# Designing a minibinder against a MafI family immunity protein

The target is a MafI family immunity protein from Bacteroidota.

Target sequence: MINEILTLDDVKQFAKELISEGLSFHPDDDFHDYVNLETKEPTYSEEEAGLRNKLMDKCFEICEQEDVDIYTLMMEEFLLETGLNKIIPLPSNE

Starting binder: SPFVKPMTKEEIDQLSREETVRNIRIILREALGVSDEITSREVAPLTADRLSLLLFLLIRQYN

Backbone model:
């Protein structure tokens, strides 16, 4: 997994990696709070959740610096990964 | 006026799967002209986490 967020391309890559792993998330969530609904076990170890929280915080910082709506960026990556862009237009190009 | 009740992420997290799909269906139909049949076929089968995220983003983008 990417371990540093320095550019918008890094933000997009991080989002893609999370979604590709089968994880869908709200950008505002705390990764410590995710649990596997079948096993009731935490999805992430303390270290894994802490790293993901740190990277997501950096994603918000980079998006603010670049004047980009992080939720629009996340929608685009979500639609592309799920294939739903065939029925929901990509928001960032309009 | 919004197509569905504006909701925070915390309020969305409290919705049942059925309520989540219902809200998605309304926004997709009213804002984007997507038929209920397409939503049932392509959207309703998504995991609960993906449905919750989709609704949050749709409210922000189209509601």
């Amino acid at each position: 997994m990417i371990n540093e967020i320095l550019t918008l391309d890094d933000v997009k890559q991080f989002a893609k990696e999370l979604i590709s792993e089968g994880l869908s998330f709200h950008p505002d969530d705390d990764f410590h709070d995710y649990v596997n609904l079948e096993t009731k076990e935490p999805t992430y170890s303390e270290e894994e959740a802490g790293l993901r929280n740190k990277l997501m915080d950096k994603c918000f910082e980079i998006c603010e610096q670049e004047d980009v709506d992080i939720y629009t960026l996340m929608m685009e990556e979500f639609l592309l990964e799920t294939g739903l862009n065939k029925i929901i237009p990509l928001p960032s190009n309009e | 006026s919004p197509f569905v009740k504006p909701m925070t992420k915390e309020e969305i997290d409290q919705l049942s799967r059925e309520e989540t799909v219902r809200n998605i269906r309304i926004i997709l139909r009213e804002a984007l002209g997507v038929s209920d049949e397409i939503t049932s076929r392509e959207v309703a089968p998504l995991t609960a986490d993906r449905l919750s995220l989709l609704l949050f983003l749709l409210i922000r983008q189209y509601n």

Every structure and outcome here is a computational prediction, not a measurement.

## 1. E42Y and L53Q

Problem: What do E42Y and L53Q do to the starting binder?

Solution: They are expected to reduce affinity sharply. Binder E42 originally forms a salt bridge with target K86, while L53 rests against target F25 and F78. The variant cannot be placed reliably, so contacts cannot explain the drop. The starting binder remains the current lead.

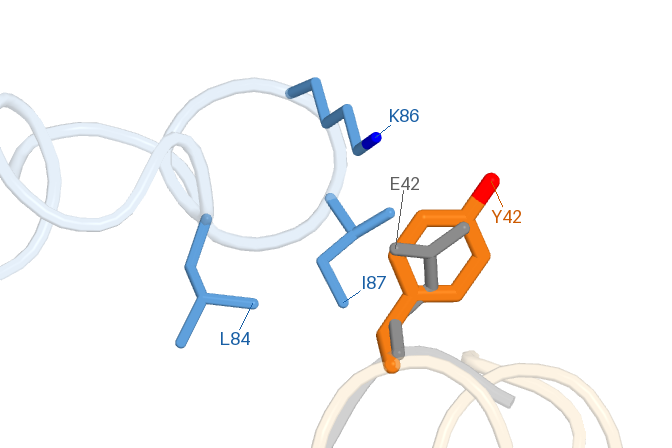
E42Y overlaid on the earlier pose near L84, K86 and I87, with the old side chain gray, the new one orange and target residues blue. The close-ups each come from a single predicted structure, whose polar contacts are dashed; the text counts only contacts that most of the models share.

## 2. P6M, L54F, F56Y and Q61R

Problem: How does loop mutation P6M fare with L54F, F56Y and Q61R in helix 4?

Solution: This design is expected to enhance affinity and becomes the current lead. Binder F54 reaches beyond target F78 to M75, L79, L84 and I88, plausibly burying more hydrophobic surface. Binder Y56 adds contact with target P27 and a hydrogen bond to D28. Binder R61 preserves the hydrogen bond to target T72, and M6 makes no lasting contact. No mutation can be credited alone.

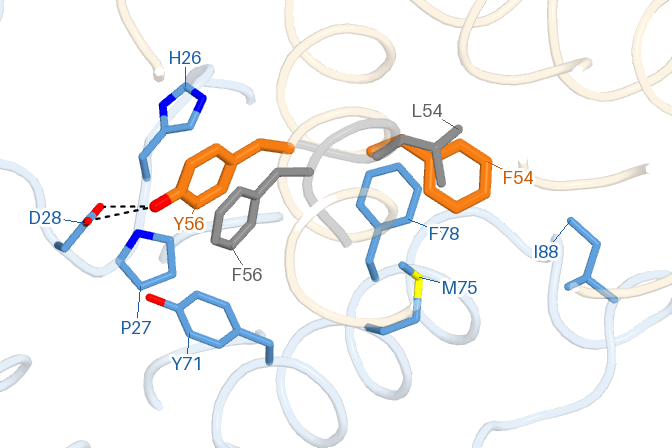
L54F and F56Y with target H26, P27, D28, Y71, M75, F78 and I88.

## 3. E42K, L53F, F54G and Y62F

Problem: What follows from E42K, L53F, F54G and Y62F?

Solution: The set is expected to reduce affinity greatly and is dropped. No dependable bound structure emerges. Glycine removes the ring covering the target's hydrophobic patch around F78, one possible cause among these mutations.

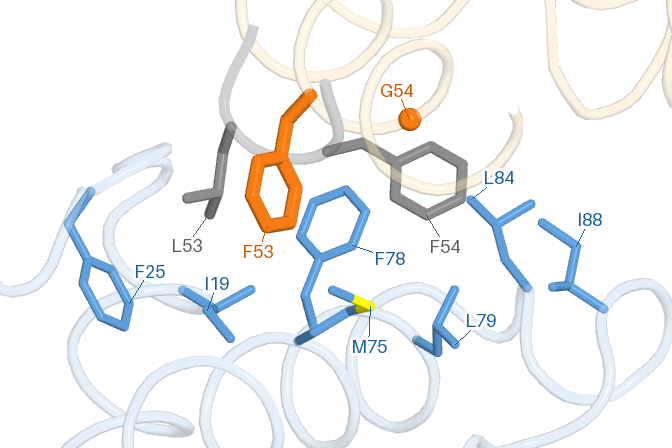
L53F and F54G with target I19, F25, M75, F78 and L84.

## 4. L32H, F54L, Y56F and L57F

Problem: What if the reversions F54L and Y56F accompany L32H and L57F?

Solution: Together they are expected to enhance affinity, making this the current lead. Binder F57 keeps leucine's contacts with target M74, M75 and F78 and adds Y71, while binder H32 meets target P89. Binder E42 regains its salt bridge to target K86. These gains may outweigh the narrower reach of positions 54 and 56.

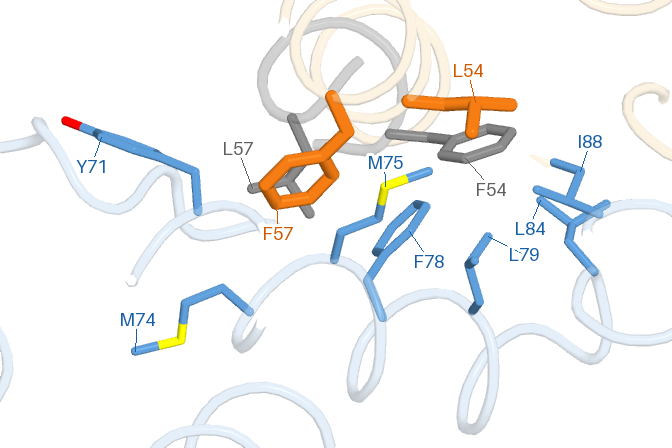
F54L and L57F with target Y71, M74, M75, F78 and L84.

## 5. I38E, D49N, F57L and R61F

Problem: How does the current lead respond to I38E, D49N, F57L and R61F?

Solution: These mutations are expected to reduce affinity steeply, so none is kept. Binder positions 56 and 57 both lose target Y71. Binder F61 reaches that tyrosine but cannot replace arginine's salt bridge to target E94. New contacts from binder E38 to target I87, and from the N49 backbone to target S24, apparently do not compensate.

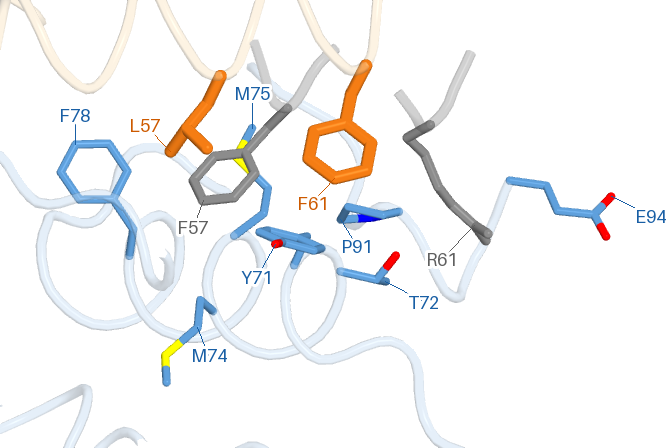
R61F and F57L with target Y71, T72, M75, F78 and E94.

## 6. V34L, L54I, F56Q and Y62I

Problem: Where do V34L, L54I, F56Q and Y62I take the design?

Solution: They are expected to reduce affinity severely and are discarded. In the current lead, F56 lies against target H26 and Y71, and Y62 hydrogen-bonds to target E94. Removing those rings may matter, but the variant's placement is too uncertain to tell.

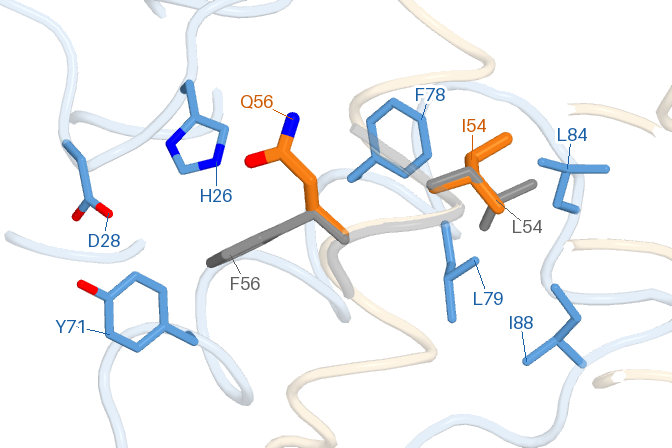
L54I and F56Q overlaid on the earlier pose, with target H26, Y71, F78 and L84.

## 7. H32G, V43R, D49H and R60K

Problem: What is the effect of H32G, V43R, D49H and R60K?

Solution: The combination is expected to reduce affinity greatly, and the current lead stands. Beforehand, binder H32 touches target P89, and R60 pairs with target D69. Glycine could loosen helix 2, though without a trustworthy model of the complex this is conjecture.

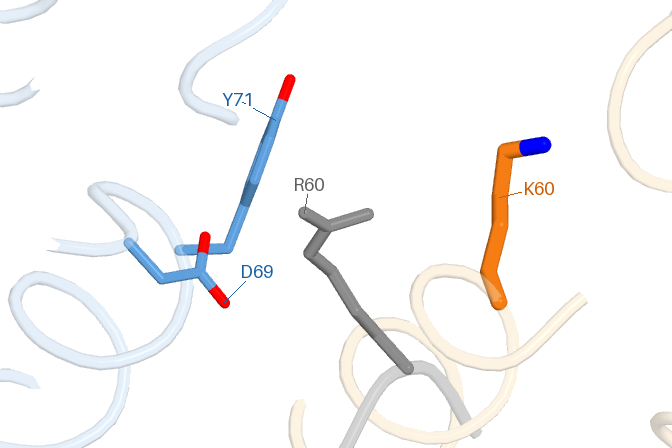
R60K overlaid on the earlier pose, beside target D69 and Y71.

## 8. K9L, V34S, D49E and L54F

Problem: How does L54F behave alongside K9L, V34S and D49E?

Solution: This design is expected to reduce affinity sharply and is set aside. Binder F54 again spreads across the hydrophobic patch, but F57 loses target F78. Binder L9 cannot keep lysine's salt bridge to target D29, and E49 only grazes target S24. The bridge from binder R60 to target D69 also disappears. Broader packing at one position evidently does not ensure a better interface.

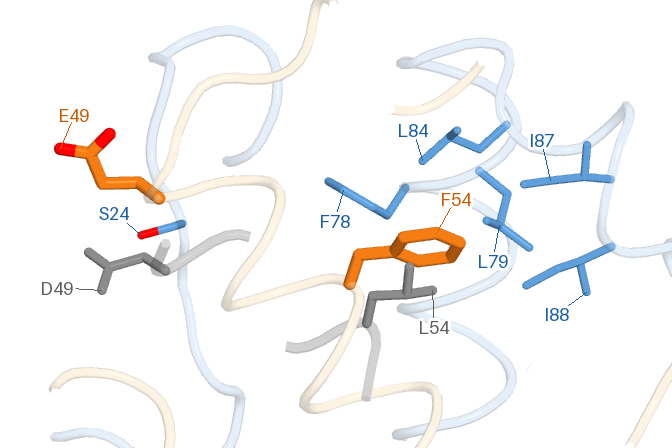
L54F and D49E with target S24, F78, L79, L84, I87 and I88.

## 9. L28I and F57W

Problem: What happens with L28I and a larger ring from F57W?

Solution: The pair is expected to reduce affinity by a wide margin and is not retained. Binder I28 still touches target I88. Binder W57 gains target P27 but leaves M74 and F78, suggesting that the bulkier indole cannot settle where phenylalanine does.

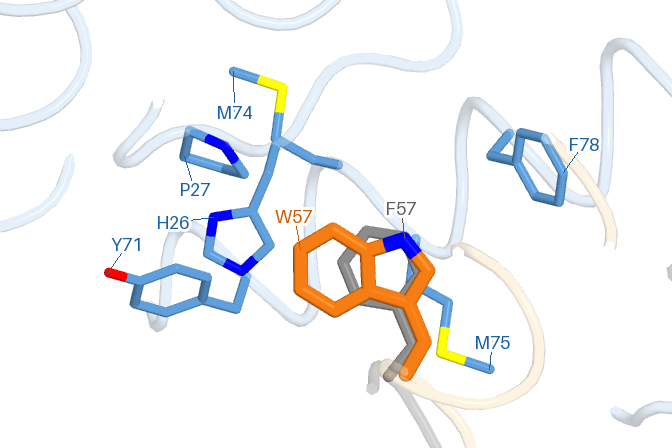
F57W with target P27, Y71, M74, M75 and F78.

## 10. R22E, S40D, F57L and R61K

Problem: What comes of combining R22E, S40D, F57L and R61K?

Solution: They are expected to reduce affinity strongly, leaving the current lead in place. Binder positions 22 and 40 have no persistent target contact before or after. Binder L57 gives up target Y71 and M74, while K61 trades the salt bridge with target E94 for a hydrogen bond to T72. Both losses may contribute.

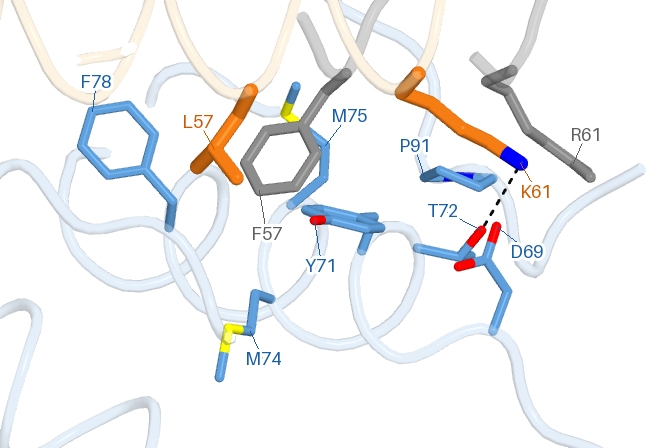
F57L and R61K with target Y71, T72, M74, M75, F78 and P91.

## 11. D49N, R50Q, F57L and R61E

Problem: How does helix 4 take D49N, R50Q, F57L and R61E?

Solution: These mutations are expected to reduce affinity greatly and are dropped. Binder N49 and Q50 gain hydrogen bonds to the target backbone, including at G22 and I19 respectively. However, binder L57 covers less than phenylalanine, and E61 abandons target E94 and sits near target D69, where like charges probably repel.

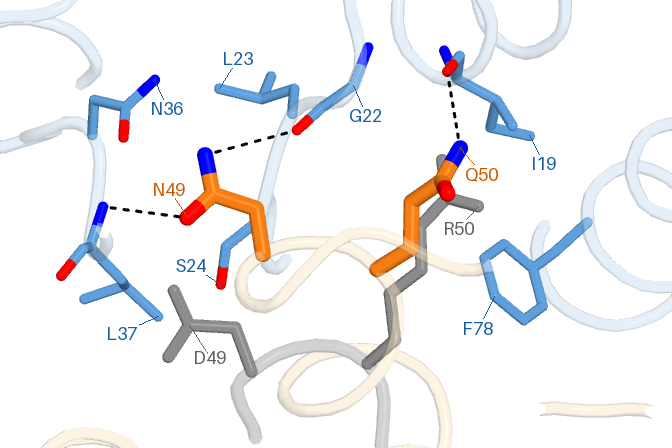
R50Q and D49N with target I19, G22, L23, S24, L37 and F78.

## 12. R50Q, L54F, F57L and R61Q

Problem: What if L54F and F57L shift the ring along the helix, together with R50Q and R61Q?

Solution: The result is expected to reduce affinity, so the current lead stays. Binder Q50 keeps target F78 and F54 packs broadly, but L57 loses target Y71. Binder Q61 bonds to target T72 in place of the E94 salt bridge. In this setting, a ring at 54 seems unable to offset the losses.

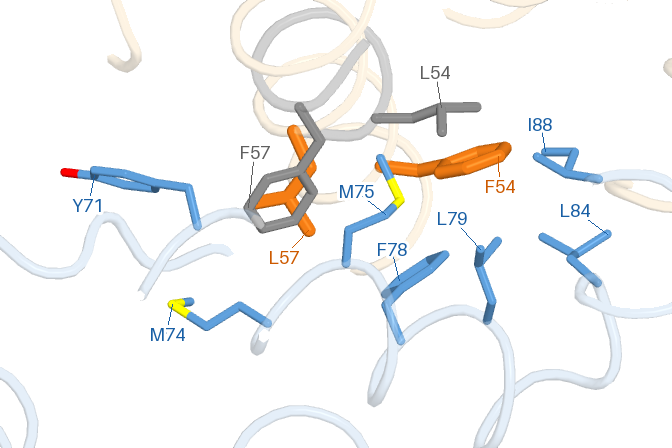
L54F and F57L with target Y71, M74, M75, F78, L79 and L84.

## 13. V21K and E42Y

Problem: What does E42Y do when paired with V21K?

Solution: This pairing is expected to reduce affinity steeply and is discarded. Binder Y42 lies against target L84, K86 and I87 but forfeits the salt bridge, while position 21 has no stable target contact. Design 1 shares E42Y, which suggests that the negative charge matters, although neither design isolates it.

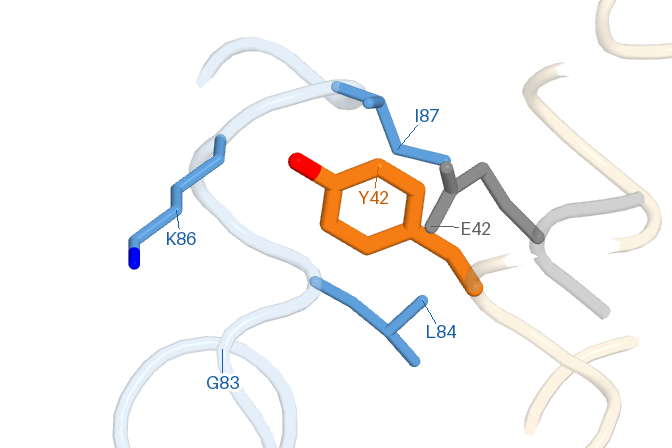
E42Y with target G83, L84, K86 and I87.

## 14. L53Q and R60I

Problem: What does L53Q do when paired with R60I?

Solution: The two are expected to enhance affinity, and the design becomes the current lead. Binder Q53 keeps target F78, touches S24 and F25, and hydrogen-bonds to the F25 backbone. Glutamine may suit this spot because it can both pack and satisfy a polar backbone group. Binder I60 retains target Y71 without the D69 salt bridge. The different result for L53Q in design 1 may reflect E42Y or the earlier sequence background.

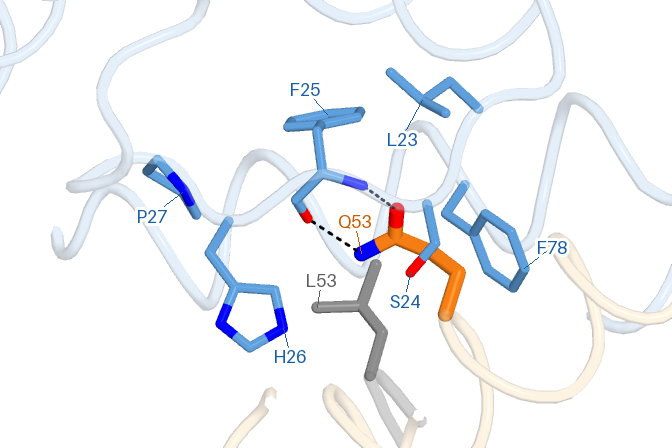
L53Q with target L23, S24, F25, H26, P27 and F78.

## 15. H32L, D49N, F56W and F57L

Problem: How do H32L, D49N, F56W and F57L compare with the current lead?

Solution: They are expected to reduce affinity and are not carried forward. Binder W56 holds target H26 but loses P27 and Y71, and binder L57 loses target M74. That thinner packing may outweigh binder L32 reaching target I88 and N49 bonding to the backbone of target G22.

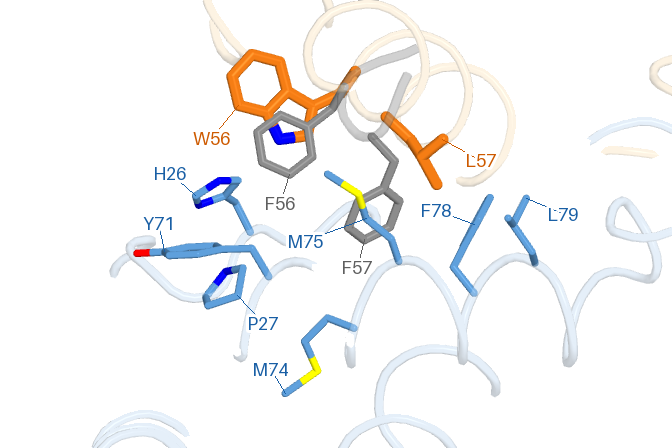
F57L and F56W with target H26, P27, Y71, M74, M75 and F78.

## 16. K9R, H32F, I60S and Y62R

Problem: What results from K9R, H32F, I60S and Y62R?

Solution: The set is expected to reduce affinity sharply and is dropped. Binder R9 forms a salt bridge with target D29, and F32 adds target I88. However, the small binder S60 no longer reaches target Y71, and the salt bridges to target K86 and E94 vanish, which together may explain the decline.

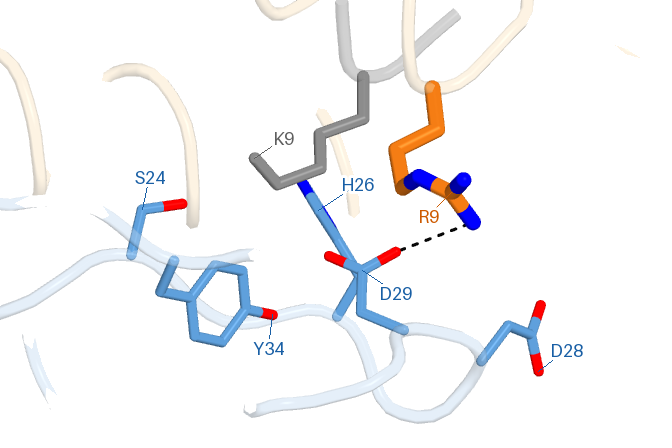
K9R with target S24, H26, D28, D29 and Y34.

## 17. R50E and L54K

Problem: What do the charge changes R50E and L54K bring?

Solution: They are expected to reduce affinity greatly, and the current lead holds. There, binder R50 bonds to the backbone of target I19, and L54 nestles against target F78 and L84. Glutamate's side chain cannot donate that bond, and lysine would put charge on a hydrophobic patch. Both explanations are tentative, since no reliable binding arrangement is found.

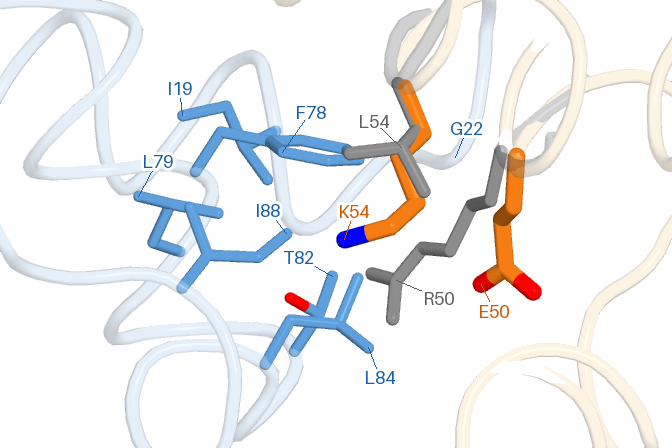
L54K and R50E overlaid on the earlier pose, with target I19, F78, T82 and L84.

## What this target wants from a binder

Design 14 is the best overall. It carries P6M, L32H, L53Q, L57F, R60I and Q61R, which together are expected to enhance affinity greatly over the start.

Final binder: SPFVKMMTKEEIDQLSREETVRNIRIILREAHGVSDEITSREVAPLTADRLSQLLFFLIIRYN

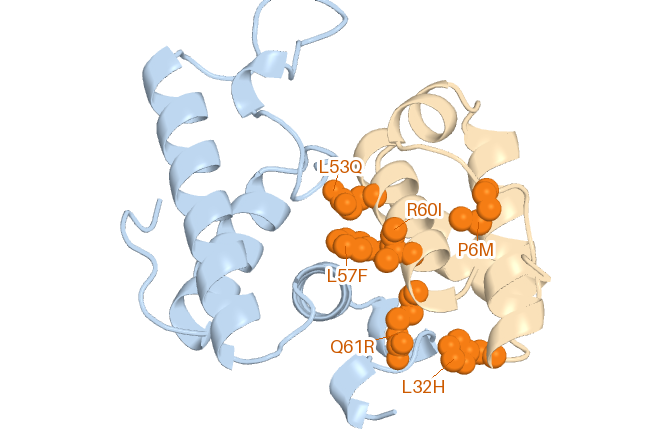
The final complex, with the target pale blue, the binder pale orange and side chains that differ from the start as orange spheres.

The predictions favor an interface carried by binder helix 4, with phenylalanine at 57 against target M74, M75 and F78. Beside it, they favor phenylalanine or tyrosine at 56 for target H26, P27 and Y71, and a hydrophobic residue at 54 for target F78 and L84. Leucine serves there in the best design, while phenylalanine gives mixed results. Position 60 appears to need enough side chain to reach target Y71, but no charge.

Around this core, the favored binder has R50 and Q53 hydrogen-bonding to the target backbone at I19 and F25, and E42 and R61 pairing with target K86 and E94. Binder K9, L28 and H32 add packing against target H26, I88 and P89 respectively.

The predictions disfavor designs with tryptophan at 56 or 57, a return to leucine at 57, glycine or lysine at 54, or replacements for E42, R50 or R61. Because every design combines mutations, these preferences are inferred from patterns rather than from isolated effects.